# Antibody variants against the transcriptional regulator BolA

The target was the DNA-binding transcriptional regulator BolA from Alphaproteobacteria: MSRADEIQSKLEAAFEASQIEVRNDSGRHAGHSGDDGSGESHFHVVLRAPEFAGQSRIARHRAVHSALGPELVSAIHALSLDLDT

The starting binder was an antibody Fv: VH: EVQLVESGGGLVQPGGSLRLSCAASGFTFSDFNMNWVRQAPGKGLEWVGEIRLILSIWTTHYAESVKGRFTISRDDSKNSLYLQMNSLKTEDTAVYYCARDRAGHEDSDDPTYKEAPWGQGTTVTVSS VL: DIVMTQTPLSLSVTPGQPASISCKSSQSGVDSDFSRMLNWVLQKPGQSPQRLIYEASKRDSGVPDRFSGSGSGTDFTLKISRVEAEDVGVYYCMQSLLTTTFGQGTKLEIK

Predicted complex (target, then binder):
């Protein structure tokens, strides 16, 4: 299971999302100091979920990190989030 | 006017248990996430854990050093935060602080909602 | 786990002179909004900690404007433009993304 599939699965489990898109951006960052060479270190996530209603930007980011869990988050060097209802 | 007061510290033997309390006043306790932070004698600050509202569920997170031994809970009807400490070790000796985090809602313009008060601390000594 | 590294660990300053404290995180870019989760905390002698700066650069209520925070990515700085005697204590950076971690602390003393 790729990290993108793992991210998708954890977000599907935590949110009743209308949209989940997980993009592996690791190829754009190959050779940079944050790149571990795995091809699985840089991700962009688009998530549209009703659970974000009334939540601050910080709270939305924390909810995503909580859903992914500390092990997966520690394996990702860069996580770019586009979060809305 | 916002106050946090810790209690329940004391001397306990290794392997023992203690329950710390944090009494909150001067704000709507149920609106806020809460943290426990500790400080061993002569050392820096170490986060112990939090209780945070995530997706309408009060969710707890813990530092690895205490996971499985400590349990954070809250009782909003009593404006109180708790830390149940089991299987205590000598390295758990510290002053324990409760601290308020900011509420998750962006649209509050009340400046007191942005404050991050800390209690005065309660001392736990784990020694044979 | 994210490690927060502060430099220097000790700082002795003549009153009226500036001071600068660096904080670096072990993981860059873990979240595109990491700076919003970066705070500075002061613990004065014999007192409980108090937050000075939140979201990397925003001063808490009652914090003098001689304190300023800056930085992004992995590198953050707290500056005091003119140190006063009341500024003595230990300064901590902290991040609070999923878990919370503190830097080692920087002890500020008056020379």
């Amino acid at each position: 299971m790729s990290r993108a599939d793992e991210i998708q699965s954890k977000l599907e489990a935590a949110f009743e999302a209308s949209q989940i898109e997980v993009r592996n951006d690791s190829g754009r960052h190959a050779g940079h100091s944050g790149d571990d060479g795995s091809g699985e270190s840089h991700f962009h996530v688009v998530l549209r979920a009703p659970e974000f209603a009334g939540q601050s930007r910080i709270a939305r980011h924390r909810a995503v990190h909580s859903a992914l869990g500390p092990e997966l988050v520690s394996a990702i060097h860069a996580l770019s989030l586009d979060l809305d209802t | 006017e916002v106050q946090l007061v810790e209690s329940g510290g004391g001397l306990v033997q290794p392997g023992g248990s203690l329950r710390l309390s944090c009494a909150a006043s001067g704000f709507t306790f149920s609106d806020f996430n809460m943290n426990w932070v500790r400080q061993a004698p002569g050392k820096g600050l170490e986060w112990v854990g939090e209780i945070r509202l995530i997706l309408s569920i009060w969710t707890t997170h813990y530092a690895e050093s205490v996971k499985g031994r400590f349990t954070i809970s809250r009782d909003d009807s009593k404006n109180s935060l708790y830390l149940q400490m089991n299987s205590l070790k000598t390295e758990d000796t510290a002053v324990y602080y409760c601290a308020r985090d900011r509420a998750g809602h962006e649209d509050s313009d009340d400046p007191t909602y942005k404050e991050a008060p800390w209690g005065q601390g309660t001392t736990v000594t784990v020694s044979s | 786990d994210i490690v927060m590294t502060q430099t220097p660990l000790s700082l002795s300053v003549t009153p009226g002179q500036p001071a600068s404290i660096s904080c670096k995180s072990s993981q860059s870019g873990v979240d595109s909004d990491f700076s919003r989760m970066l705070n500075w905390v002061l613990q004065k002698p014999g007192q409980s900690p108090q937050r000075l700066i939140y979201e990397a650069s925003k001063r808490d209520s009652g914090v003098p404007d001689r304190f300023s925070g800056s930085g992004s990515g992995t590198d953050f700085t707290l500056k005091i433009s003119r140190v006063e005697a009341e500024d003595v204590g230990v300064y901590y950076c902290m991040q609070s993304l999923l878990t919370t971690t503190f830097g080692q602390g920087t002890k500020l003393e008056i020379k």

In the starting model, heavy CDR-H2 lay against target Phe15, Glu51, Arg62, Ala63 and Ser66, while CDR-H3 met the loop around target Ser56. The light chain covered the helix spanning target Arg57 to Ser66 and reached the strand at target Leu79.

All structures and binding changes were computed, and none was checked by measurement. Numbering is sequential along each chain. Binder residues are labelled heavy or light, and unlabelled residues belong to the target. Each candidate was compared with the parent sequence, the best design up to that point.

## 1. Light R36E/L97H

Light Arg36 lay against Ile58 and the similarly charged Arg57, and light Leu97 rested on His65. With both swaps, the antibody was predicted to bind more loosely. No reliable pose emerged, so it was unclear which swap was responsible, although glutamate might have been expected to suit Arg57.

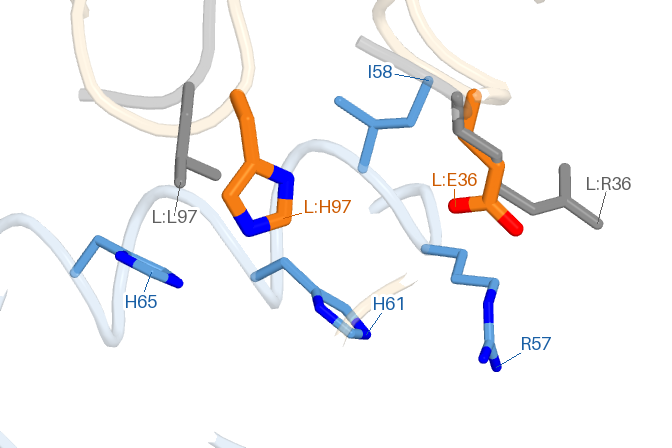
Light R36E/L97H overlaid on the parent pose near Arg57, Ile58, His61 and His65, with old side chains gray, new ones orange and target residues blue. Only one of the repeated predictions is pictured each time, with dashes for its possible hydrogen bonds; the text follows the consensus of the predictions, so the two can differ.

## 2. Heavy R52K/I54L

Heavy Arg52 touched Arg62 despite their shared charge, and heavy Ile54 contacted Ala63 and Ser66. Against the parent sequence, the computed outcome was negative for binding. The candidate could not be placed with confidence. Both swaps conserved chemical class, suggesting that shape mattered at one or both positions.

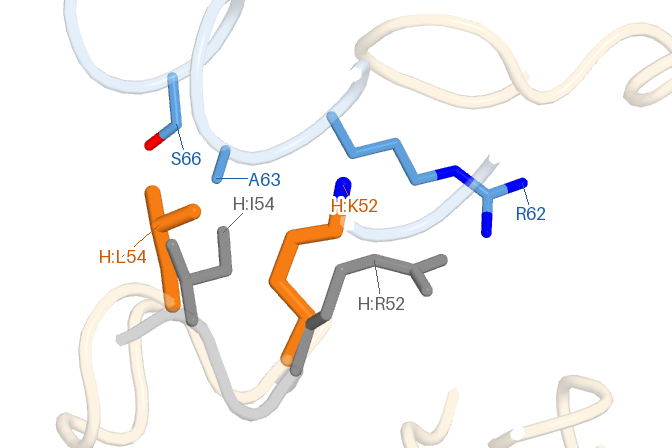
Heavy R52K/I54L overlaid on the parent pose, with target Arg62, Ala63 and Ser66.

## 3. Heavy E106M/light S96R

Heavy Glu106 touched Ser56 and hydrogen-bonded to the Arg57 backbone, while light Ser96 hydrogen-bonded to Arg62. The predicted consequence was weakened binding, and the new contacts remained uncertain. Removing an acid and adding an arginine may both have been unfavorable beside this basic surface, but their effects were not separated.

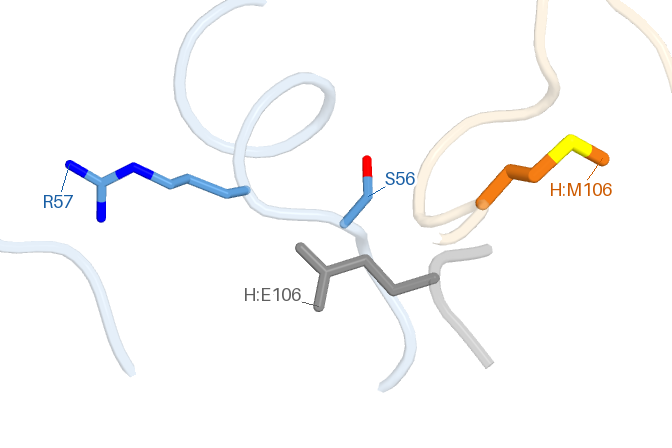
Heavy E106M overlaid on the parent pose, with target Ser56 and Arg57.

## 4. Light V30L

Light Val30 only grazed His65, Val73 and the stretch from Ile76 to Leu79. With leucine there, the antibody was predicted to bind much like the parent sequence, which was retained. The new side chain brushed His65 and Leu79, so the position probably contributed little packing with either residue. Elsewhere, hydrogen bonds to Gly54 and Ser56 disappeared, as did the like-charge approach of light Arg36 to Arg57.

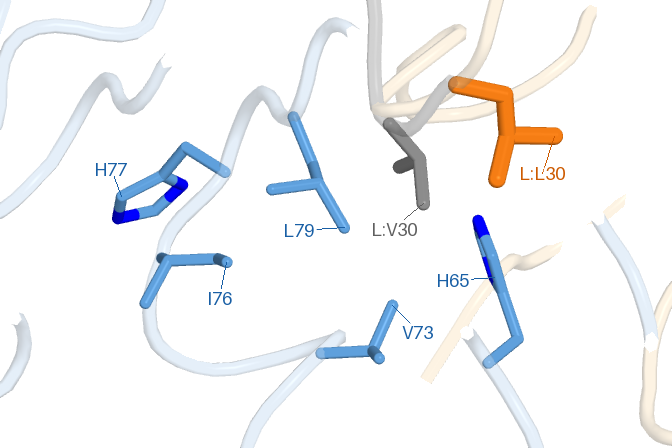
Light V30L with target His65, Val73, Ile76, His77 and Leu79.

## 5. Heavy G104N

Heavy Gly104 hydrogen-bonded to Ser56 through its backbone. The computed outcome was positive for binding, and this candidate became the parent sequence. Heavy Asn104 made no persistent target contact, heavy His105 lost its bond to Gly54, and heavy Arg102 came close to the like charge of Arg62. These contacts did not explain the gain.

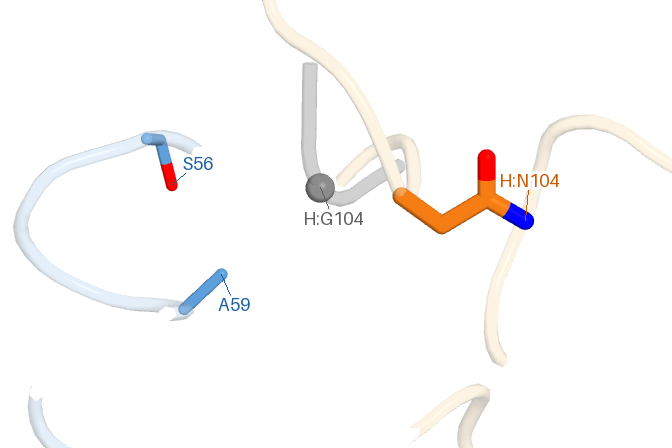
Heavy G104N with target Ser56 and Ala59.

## 6. Heavy L55W

Heavy Leu55, in CDR-H2, nestled against Phe15, Glu51 and Ala63. The predicted consequence of tryptophan was greatly weakened binding. Modelling gave no dependable pose, but the rigid indole was plausibly too large for a site that accommodated leucine.

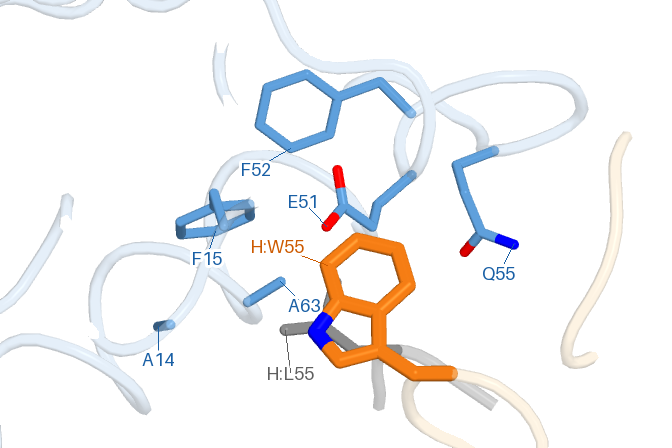
Heavy L55W with target Ala14, Phe15, Glu51, Phe52, Gln55 and Ala63.

## 7. Heavy L55Y

Tyrosine replaced the same leucine beside Phe15, Glu51 and Ala63. This candidate was predicted to bind far more loosely, and its placement was uncertain. Together, the two aromatic swaps suggested that this patch preferred a smaller, aliphatic side chain.

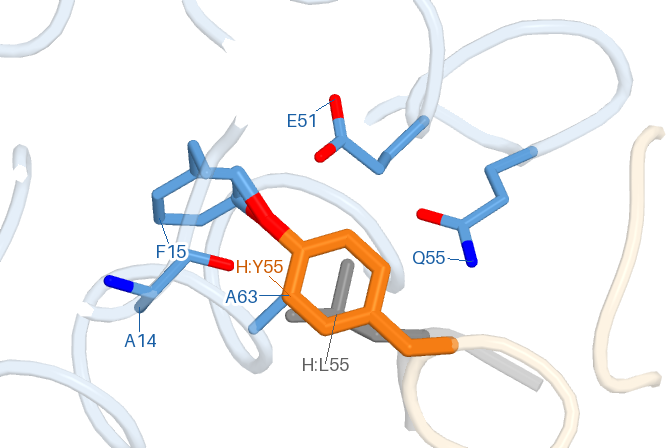
Heavy L55Y with target Ala14, Phe15, Glu51, Gln55 and Ala63.

## 8. Light G29L

Light Gly29, in CDR-L1, shared a backbone hydrogen bond with Leu79. Relative to the parent sequence, the computed outcome was strongly negative. No trustworthy pose was obtained. Glycine may have allowed a close approach or a loop conformation that leucine could not match.

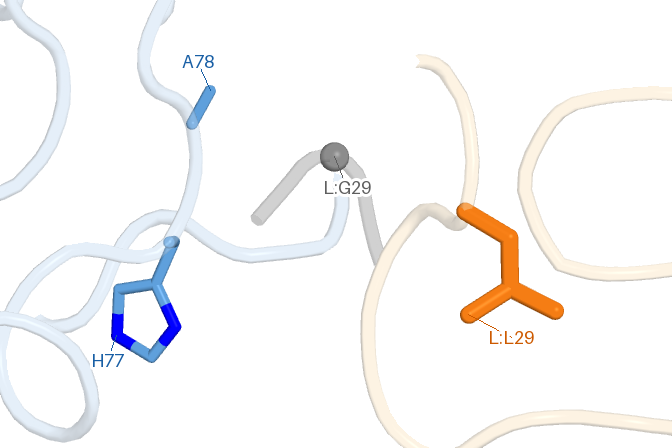
Light G29L overlaid on the parent pose, with target His77 and Ala78.

## 9. Light L98A

Light Leu98, in CDR-L3, lay against Ser66 and Pro70. Shortening it to alanine was predicted to weaken binding greatly. The resulting geometry was uncertain, but a methyl group probably could not cover the surface that leucine had buried.

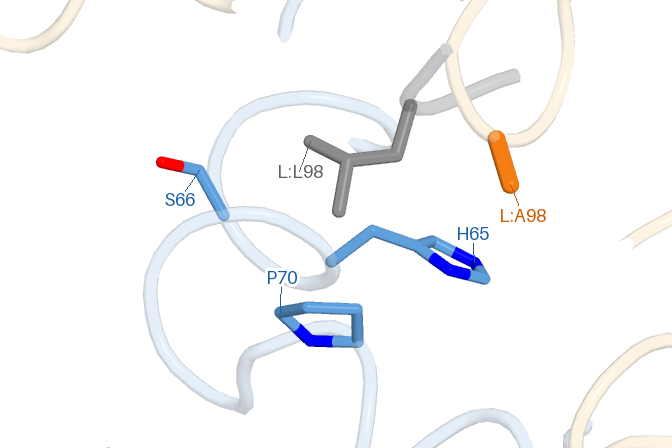
Light L98A overlaid on the parent pose, with target His65, Ser66 and Pro70.

## 10. Light S96N

Light Ser96, in CDR-L3, hydrogen-bonded to Arg62 through both backbone and side chain. With asparagine, the antibody was predicted to bind far more tightly, and the swap joined heavy G104N in the parent sequence.

Light Asn96 kept only the backbone bond. However, heavy Asp101 gained a salt bridge with Arg62, heavy Glu106 gained one with Arg60, and heavy Asn104 formed a backbone bond with Ser56. The like-charge approach of heavy Arg102 to Arg62 disappeared, along with some light-chain packing against Ile58 and Pro70. The benefit was probably indirect, arising from better charge pairing by CDR-H3.

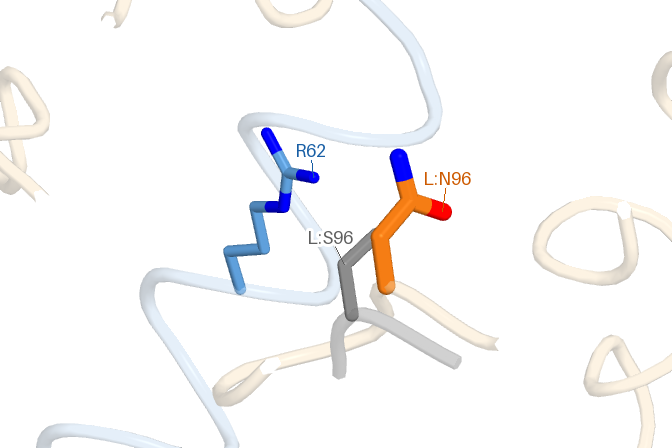
Light S96N with target Arg62.

## 11. Heavy E106T

Heavy Glu106 now paired with Arg60, touched Gln55 and shared a backbone bond with Gly54. The computed outcome for threonine was strongly negative for binding. It merely brushed Ser56, and the pose shifted, breaking the links from heavy Asp101 to Arg62 and heavy Asn104 to Ser56. New light-chain hydrogen bonds to Ile76 and His61 apparently did not compensate. Glutamate's reach and charge likely helped anchor CDR-H3.

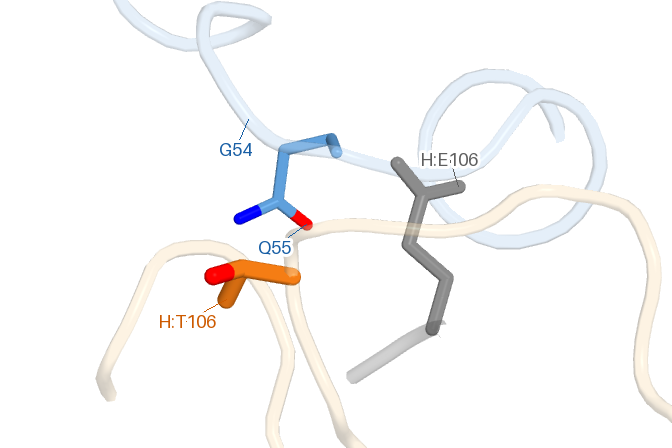
Heavy E106T with target Gly54 and Gln55, the parent binder overlaid on the new pose.

## 12. Light L97Y

Light Leu97 rested on His65 and hydrogen-bonded to Arg62 through its backbone. The predicted consequence of the swap was much weaker binding. Tyrosine still touched His65 but lacked the Arg62 bond, and the heavy-chain links to Ser56 and Arg60 were lost, as was the packing of light Asp31 against His65. The larger ring may have disturbed the fit of both chains.

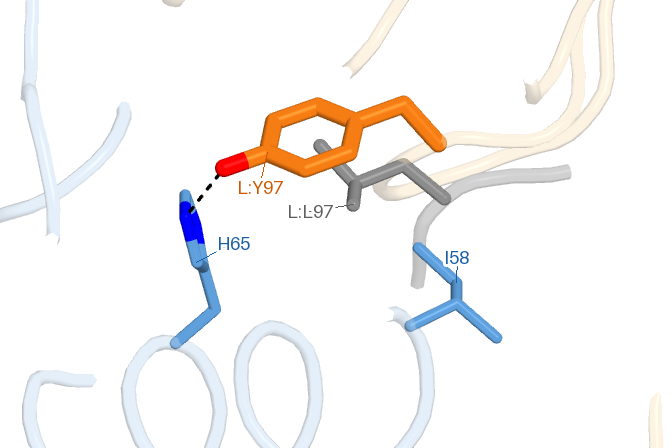
Light L97Y with target Ile58 and His65.

## 13. Light D31Y

Light Asp31 hydrogen-bonded to His61 and His65 and lay against the latter. The candidate was predicted to bind about as well as the parent sequence and was not carried forward. Tyrosine contacted Val73 instead, while light Val30 and light Asp33 gained hydrogen bonds to His77 and His61, respectively. Light Leu97 lost its Arg62 bond, and heavy Ile54 traded Ala63 and Ser66 for Arg62. Gains and losses seemed to balance.

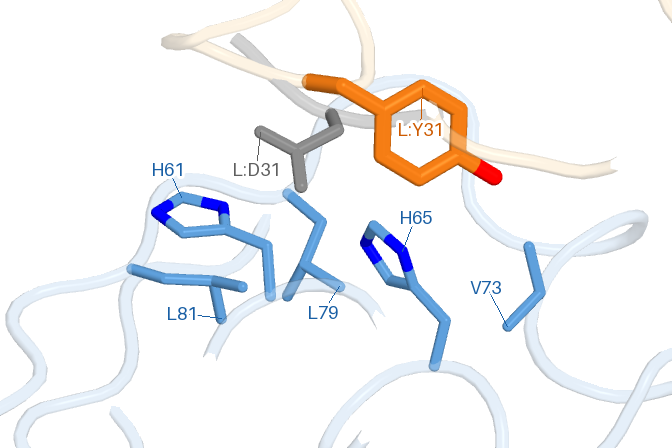
Light D31Y with target His61, His65, Val73, Leu79 and Leu81.

## 14. Heavy R102Y/light M37F

Heavy Arg102 and light Met37 both touched Ile58, and the methionine also reached His61. The computed outcome was positive for binding, and both swaps entered the parent sequence. The new residues kept the same partners. Aromatic rings may have covered hydrophobic Ile58 better, and removing a positive charge may have suited the basic helix, but neither swap could be credited alone.

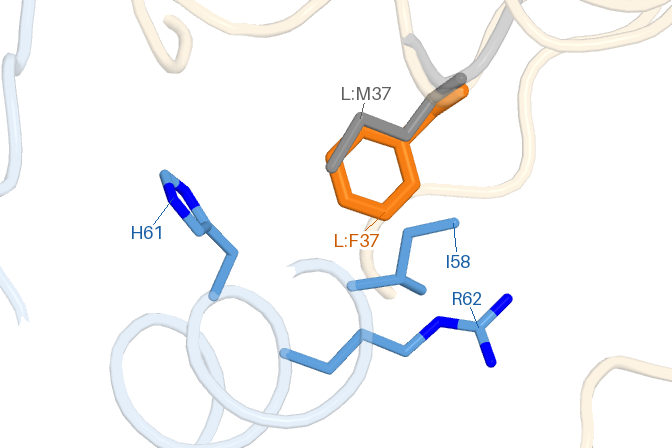
Light M37F with target Ile58, His61 and Arg62.

## 15. Heavy R52Y

Heavy Arg52 still lay against the positively charged Arg62. The predicted consequence of tyrosine was roughly preserved binding, so the parent sequence stood. The ring kept the contact without the like charge, suggesting that repulsion here had cost little or that its relief was offset.

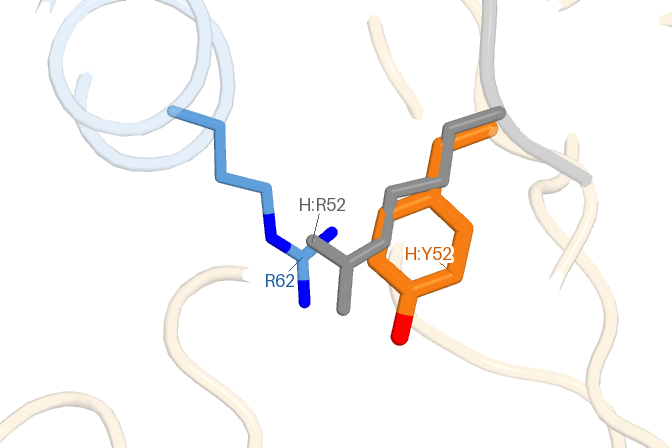
Heavy R52Y with target Arg62.

## 16. Light G29L

In the current parent sequence, light Gly29 shared a backbone hydrogen bond with Ile76. With leucine, the antibody was predicted to bind more loosely, and the swap was not kept. Light Leu29 found no stable partner, light Val30 and light Ser32 lost their backbone bonds with Leu79, and light Asp31 lost its bond to His65. Adding a side chain probably disturbed the alignment of CDR-L1 with the target strand.

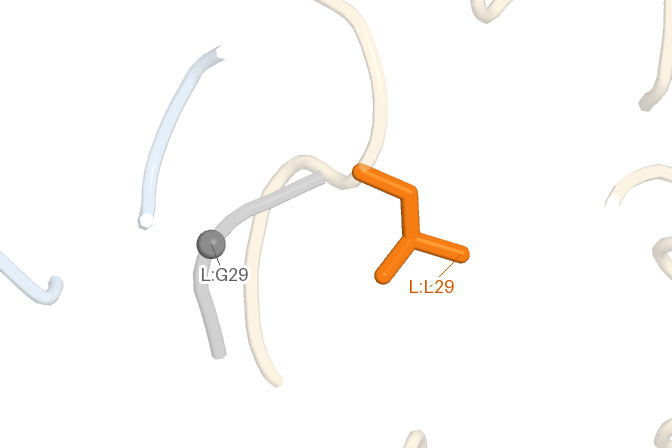
Light G29L, with the parent binder overlaid on the new pose.

## The best design and the target's preferences

The best design was candidate 14, carrying heavy R102Y/G104N and light M37F/S96N: VH: EVQLVESGGGLVQPGGSLRLSCAASGFTFSDFNMNWVRQAPGKGLEWVGEIRLILSIWTTHYAESVKGRFTISRDDSKNSLYLQMNSLKTEDTAVYYCARDYANHEDSDDPTYKEAPWGQGTTVTVSS VL: DIVMTQTPLSLSVTPGQPASISCKSSQSGVDSDFSRFLNWVLQKPGQSPQRLIYEASKRDSGVPDRFSGSGSGTDFTLKISRVEAEDVGVYYCMQNLLTTTFGQGTKLEIK

It was predicted to bind far better than the starting antibody, with moderate confidence in the modelled interface.

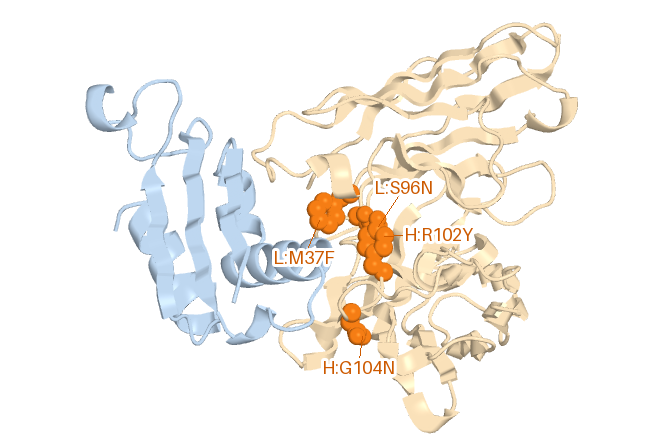
The final complex, with the target pale blue, the binder pale orange and side chains that differ from the start as orange spheres.

The predictions favored acidic side chains around BolA's arginine-rich helix. Heavy Asp101 paired with Arg62 and light Asp33 with Arg57. Glutamate was preferred at heavy 106, although its Arg60 salt bridge was absent from the final model, where it contacted Gly54 and Gln55. Asparagine was favored at light 96, apparently through neighboring contacts, and at heavy 104 for no evident reason.

For packing, the models favored leucine at heavy 55, light 97 and light 98, and the pair of heavy Tyr102 and light Phe37 over Ile58. Glycine at light 29 appeared to support backbone pairing with Ile76 and Leu79. Light 30, light 31 and heavy 52 each tolerated a single swap without gain. The predictions argued against aromatic rings at heavy 55, tyrosine at light 97, shortening light 98, adding bulk at light 29 and removing the acid at heavy 106.